# Mutational analysis of a minibinder against a bacterial DUF488 domain-containing protein

The binder covers a surface of the DUF488 domain-containing protein made up of one helical face, a neighbouring strand and nearby lysines. The helix offers a small hydrophobic patch bordered by glutamines, with a glutamate toward each end.

Target sequence: MPTRIFTIGYEGATQDQFVATLQQAGVEQVIDVRAVPLSRKPGFSKNVLAAGLKAAGIAYVHLKALGTPPEGREAARKGNHAGLERVYAGQLDLPEAQVQAAQMLELAAERPSALLCFERDPGMCHRSLLVKAMAPDAEIVDLMI

Starting binder, 83 residues: QELEEEMKEMEPDDREQMLNTLGFLPRRFRRDLRKLEEEGKAGPDSPEFQALVKNHMNMHRGYIESALKRIKKEKEEEEEEAQ

A model of the two together, with the target as the first chain:
């Protein structure tokens, strides 16, 4: 079980700012928990992001099952936070998500790791729900760029 | 073998993630088994050992079935949108 987990959202940031924030915090690994690892924001689609992180000596792993399913993403877009919570809890109950959550915890225990999603505010993102469910005793460090 | 055939038809990203996660499960099992060995609880008649084996098999099967179900659902949704 990790003692500390970082989180980071890239809303409003360039890849350079994002990487610099991770380096200043001593993060060695990004765990991408987006259901869809593509972005219209330059530098944040999976392949481009992984390359930028590798150049900075930061490992990258994508755990798709820890992302929000379409119904939850729609609820979040409409401001329906109760709907997001309900849908995401169902996602986390799936065997695929349970195994990848265990994998996330082991990865985060091995080296300083940051959970990645879009939203700048962690309260607006499934990453807060994920950490509360899977690592309730860990120190959560929400990185702000 | 049946999984191998289905993996050949997967999108490369789904295949990569499935391989990574399936590689994680044996490592976790070996770690947990080692802990039981240190406690003298790794014998075949040990309830703790039997539970460990059962849990590992359930996690492995559950992951594969759940992931394949999601991939099939996503493929069906893409086909519906293309029509």
């Amino acid at each position: 079980m990790p003692t500390r987990i970082f989180t980071i959202g890239y809303e409003g940031a360039t890849q350079d700012q994002f990487v610099a924030t991770l380096q200043q915090a001593g993060v060695e690994q990004v765990i991408d928990v987006r259901a869809v690892p593509l972005s219209r924001k330059p530098g944040f689609s999976k392949n481009v992001l992984a390359a930028g992180l590798k150049a900075a000596g930061i490992a990258y792993v994508h755990l798709k099952a820890l992302g929000t399913p379409p119904e939850g993403r729609e609820a979040a877009r409409k401001g329906n936070h109760a709907g997001l919570e309900r849908v995401y809890a169902g996602q986390l109950d799936l065997p695929e998500a349970q195994v990848q959550a265990a994998q996330m915890l082991e990865l985060a225990a091995e080296r300083p790791s940051a959970l990645l999603c879009f939203e700048r505010d962690p309260g607006m993102c499934h990453r807060s729900l994920l950490v509360k469910a899977m690592a309730p005793d860990a120190e959560i460090v929400d990185l702000m760029i | 073998q049946e999984l191998e055939e289905e993996m050949k038809e997967m999108e490369p990203d789904d295949r990569e993630q499935m391989l990574n996660t399936l590689g994680f499960l044996p490592r976790r099992f070996r770690r947990d088994l080692r802990k039981l060995e240190e406690e003298g609880k790794a014998g075949p008649d040990s309830p703790e050992f039997q539970a460990l084996v059962k849990n590992h098999m359930n996690m492995h099967r559950g992951y594969i079935e759940s992931a394949l179900k999601r991939i099939k659902k996503e493929k069906e949704e893409e086909e519906e949108e293309a029509q």

Helices 2 and 3 of the binder form the interface. On helix 2, D13 and E16 pair with target K46, Q17 meets target H62 and K64, and T21 hydrogen-bonds to target Q100 and Q103. Binder F24, L25, M59 and Y63 cover the patch around target V99 and A102, while binder R31 pairs with target E106. On helix 3, S66, A67 and R70 gather around target E96, and binder E74 pairs with target K64.

All structures and effects described here are predictions from a structural model, plausible but unverified by experiment. Each mutant is made from the best design so far, the current lead, and compared with it. Mutations always refer to the binder, and target residues are identified as such.

## L25->R/R27->N/R70->K

In the starting design, L25 rests on target V99 and R27 has no stable contact. R70 lies against target K64 and E96, forming a salt bridge with the glutamate despite the like charge of the lysine. Replacing them with arginine, asparagine and lysine, respectively, is expected to reduce affinity sharply.

The mutant cannot be placed reliably on the target. Putting a charge against a hydrophobic valine is a plausible cause, although the mutations are not tested separately.

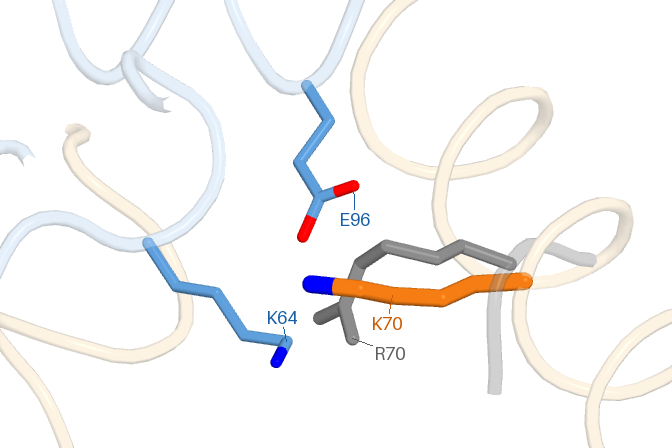
R70->K overlaid on the lead's pose, with the old side chain in gray, the new one in orange and target K64 and E96 in blue. In every panel, a dashed line is a polar contact in that particular model; the text counts only contacts that most of the models share.

## R28->N/K73->I/E74->Y

This mutant replaces R28 and K73, which only graze target A102 and E71, respectively, and E74, which forms a salt bridge with target K64. Computed binding goes down steeply.

No well-defined complex emerges. Tyrosine cannot reproduce the charge pairing of E74, which may contribute, but the other mutations could share responsibility.

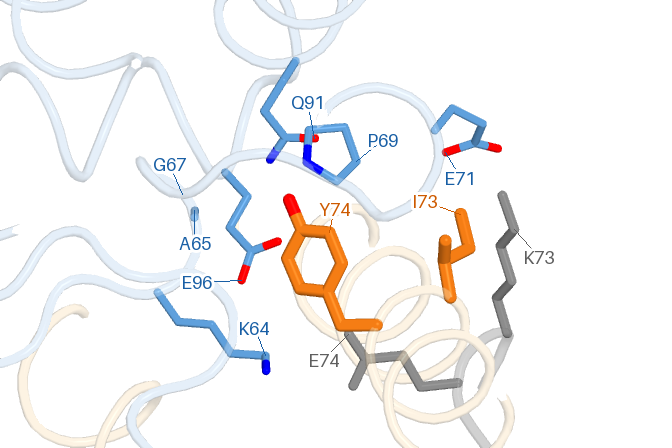
E74->Y and K73->I overlaid on the lead's pose, with target K64, A65, G67, P69, E71, Q91 and E96.

## K8->A

K8, on helix 1, has no persistent contact with the target. Trimming it to alanine leaves computed binding essentially unchanged.

A8 is equally uninvolved, as suits a position away from the interface. The starting design remains the current lead.

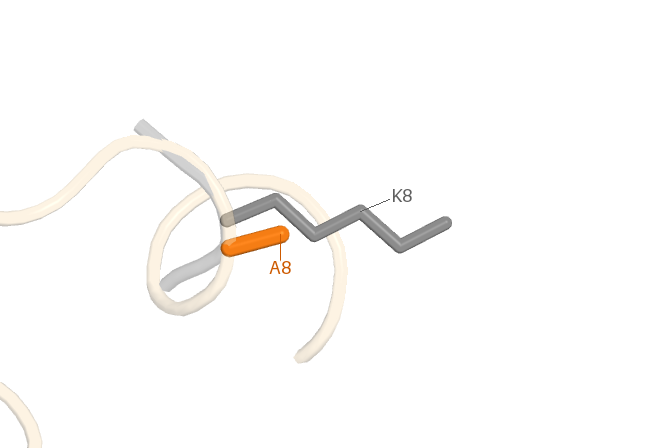
K8->A, with no target residue near enough to be drawn.

## L25->W/R28->M/R31->K

These mutations all fall on helix 2, where L25 contacts target V99, R28 brushes target A102 and R31 pairs with target E106. Together they are expected to hurt binding.

W25 still lies on target V99, M28 settles against target A102, and K31 keeps the salt bridge. F24 gains contact with target L107, and R27 pairs with target E110. However, F24 leaves target A102, Q17 no longer packs against target H62, and S66 loses its hydrogen bond to the backbone of target E96. The bulkier tryptophan may nudge the binder out of its original fit, though its effect is not isolated.

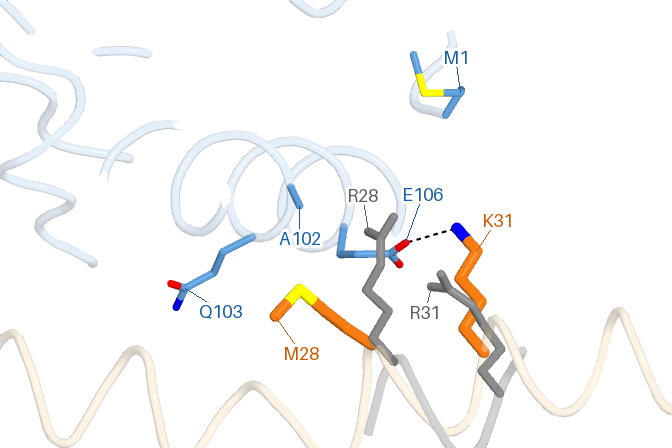
R31->K and R28->M with target M1, A102, Q103 and E106.

## E16->V

E16, on helix 2, forms a salt bridge with target K46. Valine in its place is expected to reduce affinity greatly.

The model finds no dependable binding mode. Valine removes the charge and is less favourable in a helix, so the result suggests that a side chain able to reach and pair with target K46 helps anchor the binder.

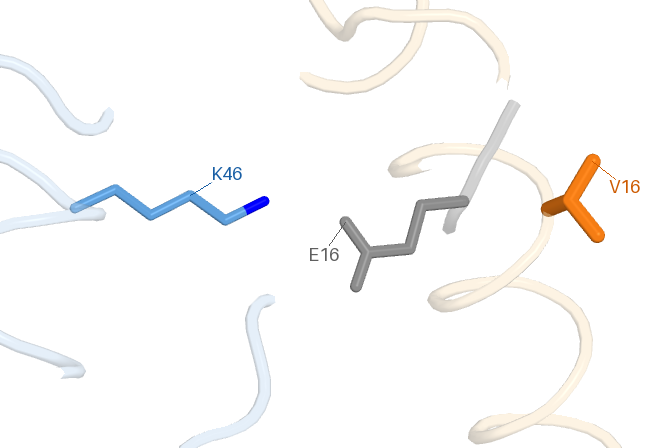
E16->V overlaid on the lead's pose, with target K46.

## Q17->E/L25->F/R31->A

Q17 lies against target H62 and K64, hydrogen-bonding to the histidine and to the lysine's backbone. L25 touches target V99, and R31 pairs with target E106. With glutamate, phenylalanine and alanine at these positions, computed binding goes down markedly.

E17 keeps the contacts with target K64 and bonds to target Q100, but loses target H62. F25 stays on target V99, A31 has no stable partner, and D13 loses its salt bridge to target K46. The missing charge pairs at both ends of the helix 2 interface offer a likely explanation.

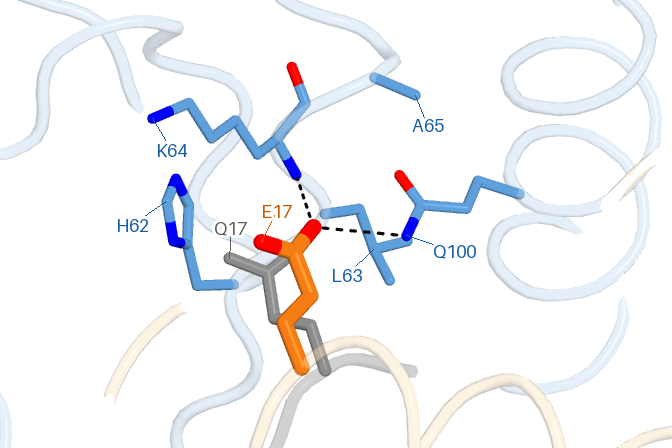
Q17->E with target H62, L63, K64, A65 and Q100.

## Q17->N

Here Q17, the partner of target H62 and K64, is shortened by one methylene while keeping its neutral amide. The mutation is expected to enhance affinity.

N17 hydrogen-bonds to the backbone of target H62 and to target Q100. Further along the helix, F24 gains contact with target V99 and R28 forms a salt bridge with target E106. The shorter amide appears to link the target's strand and helix while letting helix 2 seat more favourably. This mutant becomes the current lead.

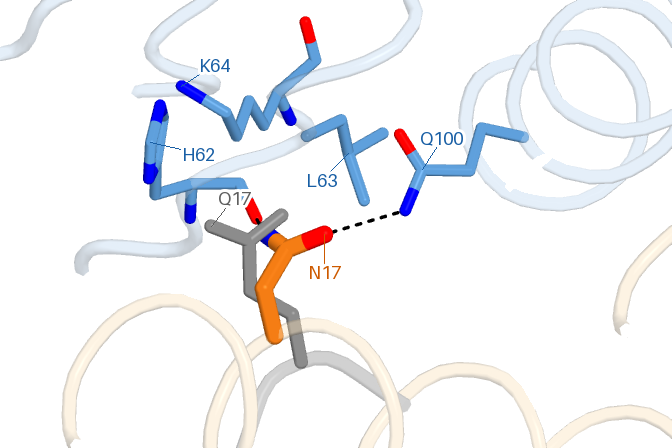
Q17->N with target H62, L63, K64 and Q100.

## E16->Y/F24->L/E74->D

In the current lead, E16 pairs with target K46, F24 covers target V99, A102, Q103 and E106, and E74 scarcely reaches target K64. The combined substitution is expected to hurt binding severely.

The binder's placement becomes uncertain. Losing either the charge at position 16 or the aromatic ring at position 24 could account for this.

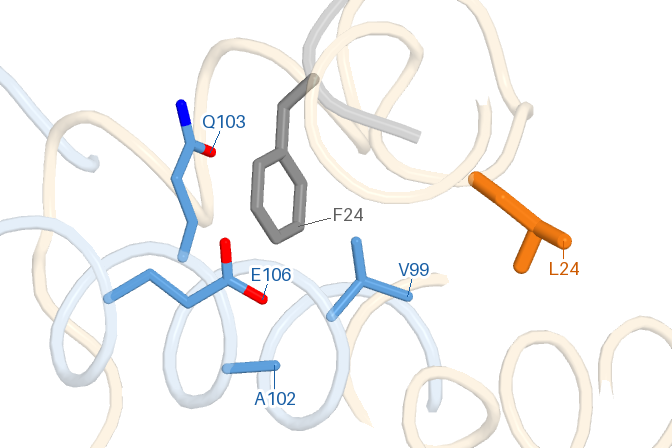
F24->L from the triple mutant overlaid on the lead's pose, with target V99, A102, Q103 and E106.

## F24->L

Leucine now replaces F24 alone, where the ring spans the target helix from V99 to E106. Computed binding goes down by a wide margin.

No reliable complex is predicted, so this mutation suffices to disrupt the interface without the changes at E16 and E74. Hydrophobicity alone seems inadequate here, probably because leucine lacks the broad, flat surface of a ring.

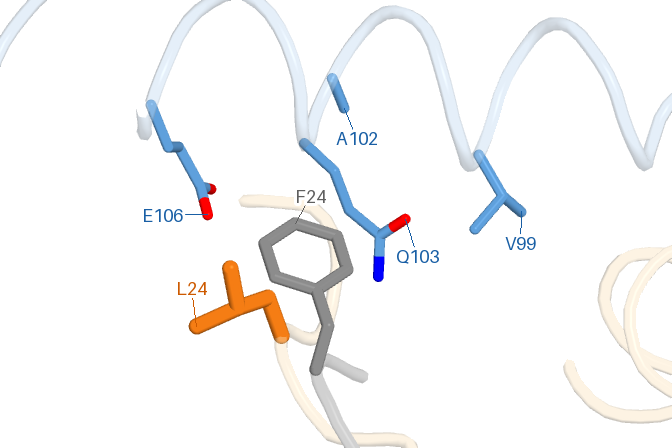
F24->L with target V99, A102, Q103 and E106.

## F24->W/D32->K/N58->S

The same phenylalanine on the target helix becomes tryptophan, alongside mutations at D32 on helix 2 and N58 on helix 3, neither of which has a stable target contact. Computed binding goes up.

W24 lies against target A102, Q103 and E106. It gives up target V99 but hydrogen-bonds to target E106, which the indole NH permits and phenylalanine cannot do. Y63 also gains contact with target Q100. K32 and S58 stay off the interface, making tryptophan the likeliest contributor, although no mutant isolates it. All three mutations join N17 in the current lead.

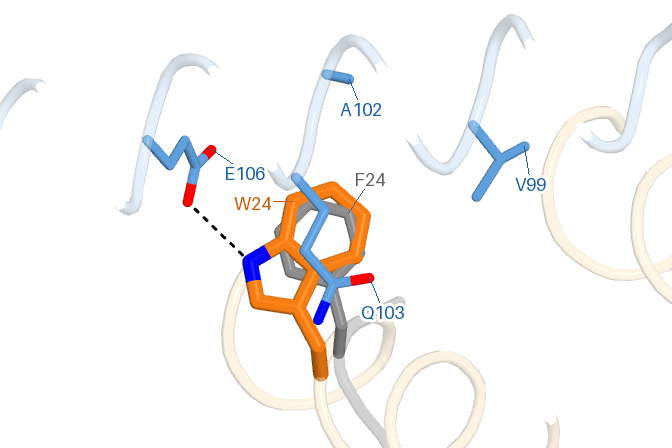
F24->W with target V99, A102, Q103 and E106.

## A42->G/I64->K/A67->T

Binder A42, in a loop, and I64, on helix 3, make no lasting target contact, whereas A67 sits against target E96. This set of mutations is expected to reduce affinity substantially.

The mutant adopts no convincing bound arrangement. A more flexible loop or a new charge at binder position 64 might disturb the binder's own fold, while threonine adds bulk at the interface.

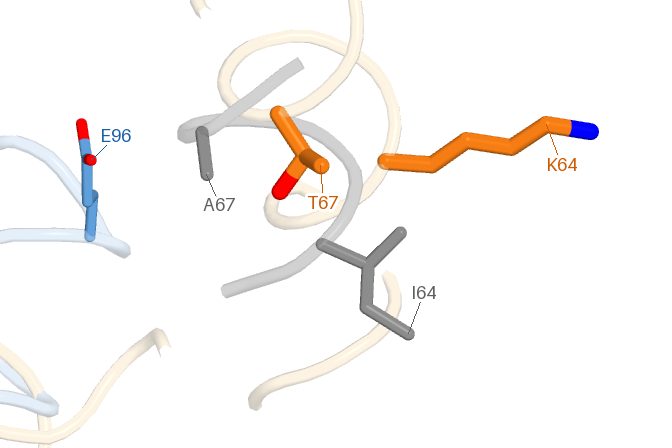
A67->T and I64->K overlaid on the lead's pose, with target E96.

## E76->A

E76 lies late in helix 3 and has no regular partner on the target. With alanine there, predicted affinity stays about the same.

A76 makes no stable contact either, suggesting that this side chain is dispensable. The mutation is not carried forward.

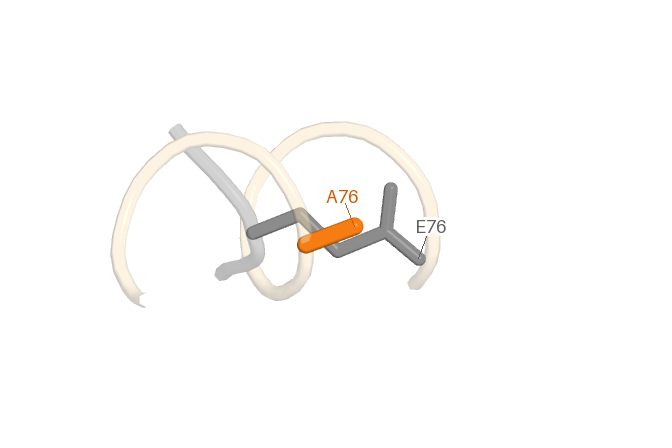
E76->A, with no target residue near enough to be drawn.

## E78->R

This mutation reverses the charge of E78, another helix 3 residue without a persistent target contact. It is expected to hurt binding badly.

R78 finds no stable partner, yet the binder shifts and N17 loses its hydrogen bond to target Q100. The local contacts do not explain so large an effect.

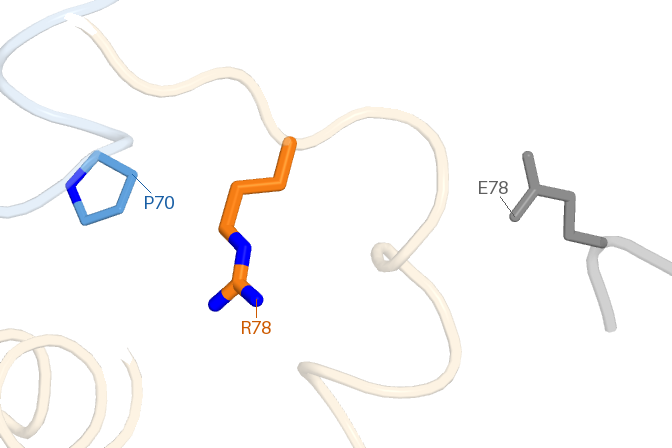
E78->R with target P70, the earlier binder overlaid on the mutant's pose.

## N20->Q/Y63->E/S66->Y

N20 only skims target V61, L63 and Q103. Y63 lies across target E96, V99 and Q100, while S66 fits against target P95 and E96 and bonds to the latter's backbone. When all three are replaced, computed binding goes down sharply.

No trustworthy pose is obtained. Glutamate at position 63 would exchange aromatic packing for a like charge beside target E96, and tyrosine may be too large for the serine's space. Either could be responsible.

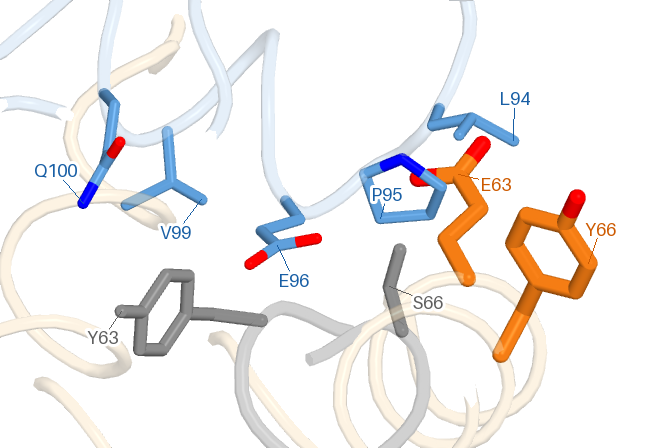
Y63->E and S66->Y overlaid on the lead's pose, with target L94, P95, E96, V99 and Q100.

## A67->T

A67, which touches target E96, now becomes threonine on its own. No appreciable change in affinity is expected.

T67 hydrogen-bonds to target E96 through its side chain and backbone, and N17 gains a bond to target H62. These bonds may merely offset the cost of shedding water. The earlier loss with A42->G/I64->K/A67->T therefore probably arises from the other mutations or from the combination. The current lead keeps A67.

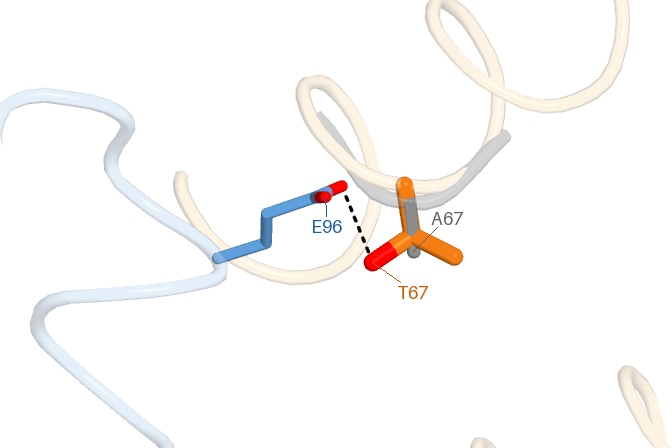
A67->T with target E96.

## E16->P/R31->Q/Y63->F

E16 and R31 form salt bridges with target K46 and E106, respectively, and Y63 contacts target E96, V99 and Q100. Introducing proline, glutamine and phenylalanine is expected to reduce affinity drastically.

The bound position is no longer well defined. Both charges are removed, and proline is likely to distort helix 2, so the result says little about the hydroxyl of Y63.

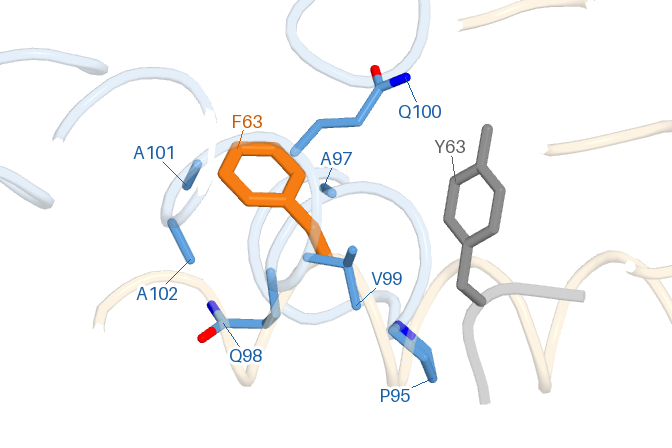
Y63->F overlaid on the lead's pose, with target P95, A97, Q98, V99, Q100, A101 and A102.

## D14->F/Y63->I/R70->E

D14 makes glancing contact with target K64, Y63 covers target E96, V99 and Q100, and R70 pairs with target E96 beside target K64. Computed binding for this mutant goes down steeply.

F14 still hardly meets target K64, I63 keeps target E96 and V99 but loses target Q100, and E70 disengages. The binder shifts, pairing R31 with target E110 and K32 with target E106. Meanwhile W24 leaves target A102, and S66 loses target P95 and its bond to the backbone of target E96. Repulsion between E70 and target E96 may help drive this displacement.

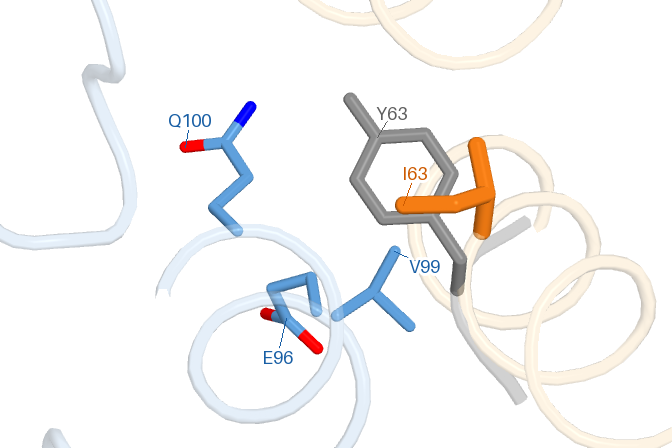
Y63->I with target E96, V99 and Q100.

## E16->D

Aspartate retains the charge with which E16 engages target K46, on a side chain one methylene shorter. The mutation is expected to hurt binding greatly.

The model cannot settle on a bound pose. Taken with E16->V, this suggests that charge alone is insufficient, and that glutamate's reach, its greater helix propensity or both are needed.

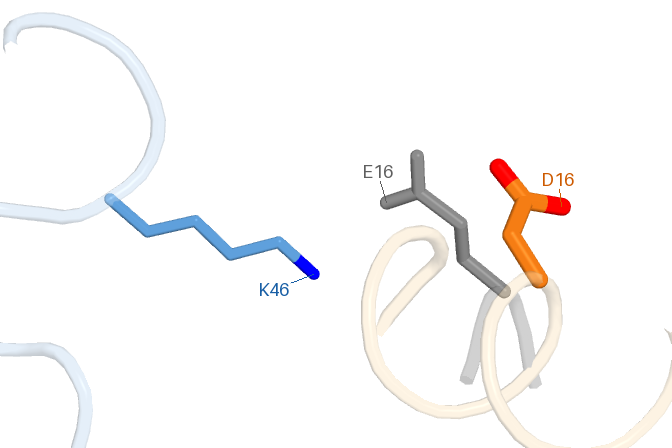
E16->D with target K46.

## D14->F/R31->N/R70->L

D14 lies at the fringe of target K64, while R31 and R70 pair with target E106 and E96, respectively. With phenylalanine, asparagine and leucine in their places, computed binding goes down heavily.

F14 now rests on target K64, but N31 and L70 have no stable contacts. Y63 loses target Q100. S66 loses target P95 and trades its bond to the backbone of target E96 for one to the side chain. The new packing apparently cannot compensate for the missing arginine salt bridges.

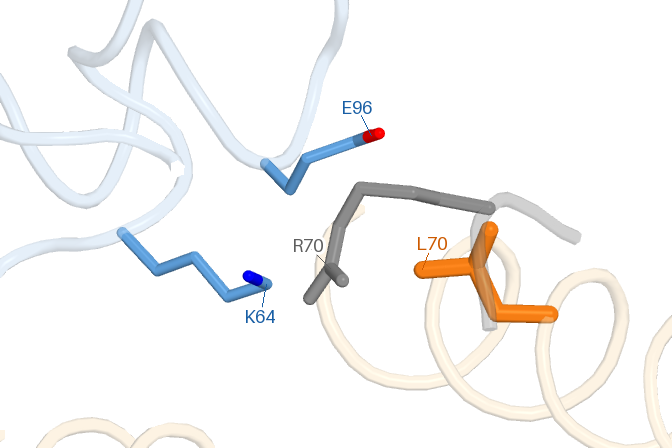
R70->L with target K64 and E96.

## Q17->N/F24->W/D32->K/N58->S

The best design overall carries these four mutations. Together they are expected to enhance affinity greatly over the starting binder, and the interface is predicted with confidence.

Final sequence: QELEEEMKEMEPDDRENMLNTLGWLPRRFRRKLRKLEEEGKAGPDSPEFQALVKNHMSMHRGYIESALKRIKKEKEEEEEEAQ

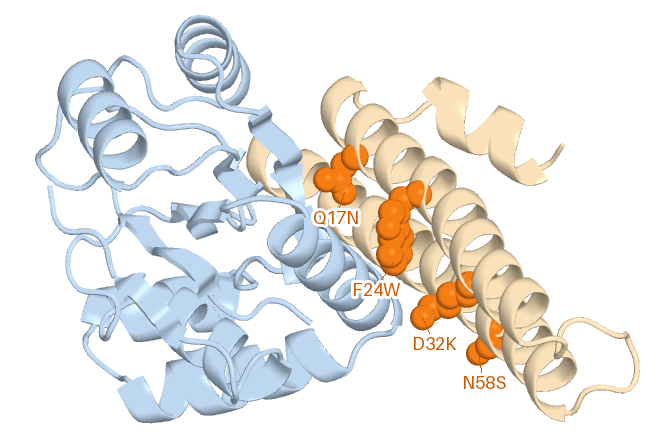
The final complex, with the target in pale blue, the binder in pale orange and side chains that differ from the start as orange spheres.

## What the predictions favour on this target

On helix 2, the predictions favour glutamate at position 16 facing target K46, and a short neutral amide at 17, which in the final design bonds to target Q100 and rests on target K64. Position 24 calls for a large aromatic over target A102 and Q103, with tryptophan also able to bond to target E106. Single mutants support the importance of each of these positions. D13, T21 and M59 also hold modelled contacts but are never varied.

Evidence elsewhere comes mostly from combined mutations. It favours keeping L25 and Y63 on target V99, small residues at 66 and 67 beside target E96, and arginines opposite the target's glutamates, with R28 and R31 at target E106 and R70 at target E96.

The predictions argue against valine or even aspartate at 16, leucine at 24, charges on the hydrophobic patch, and removal of the flanking arginines. Extra hydrogen bonds do not necessarily raise computed binding, and positions outside the interface still need checking: alanine is tolerated at 8 and 76, whereas arginine at 78 is strongly disfavoured.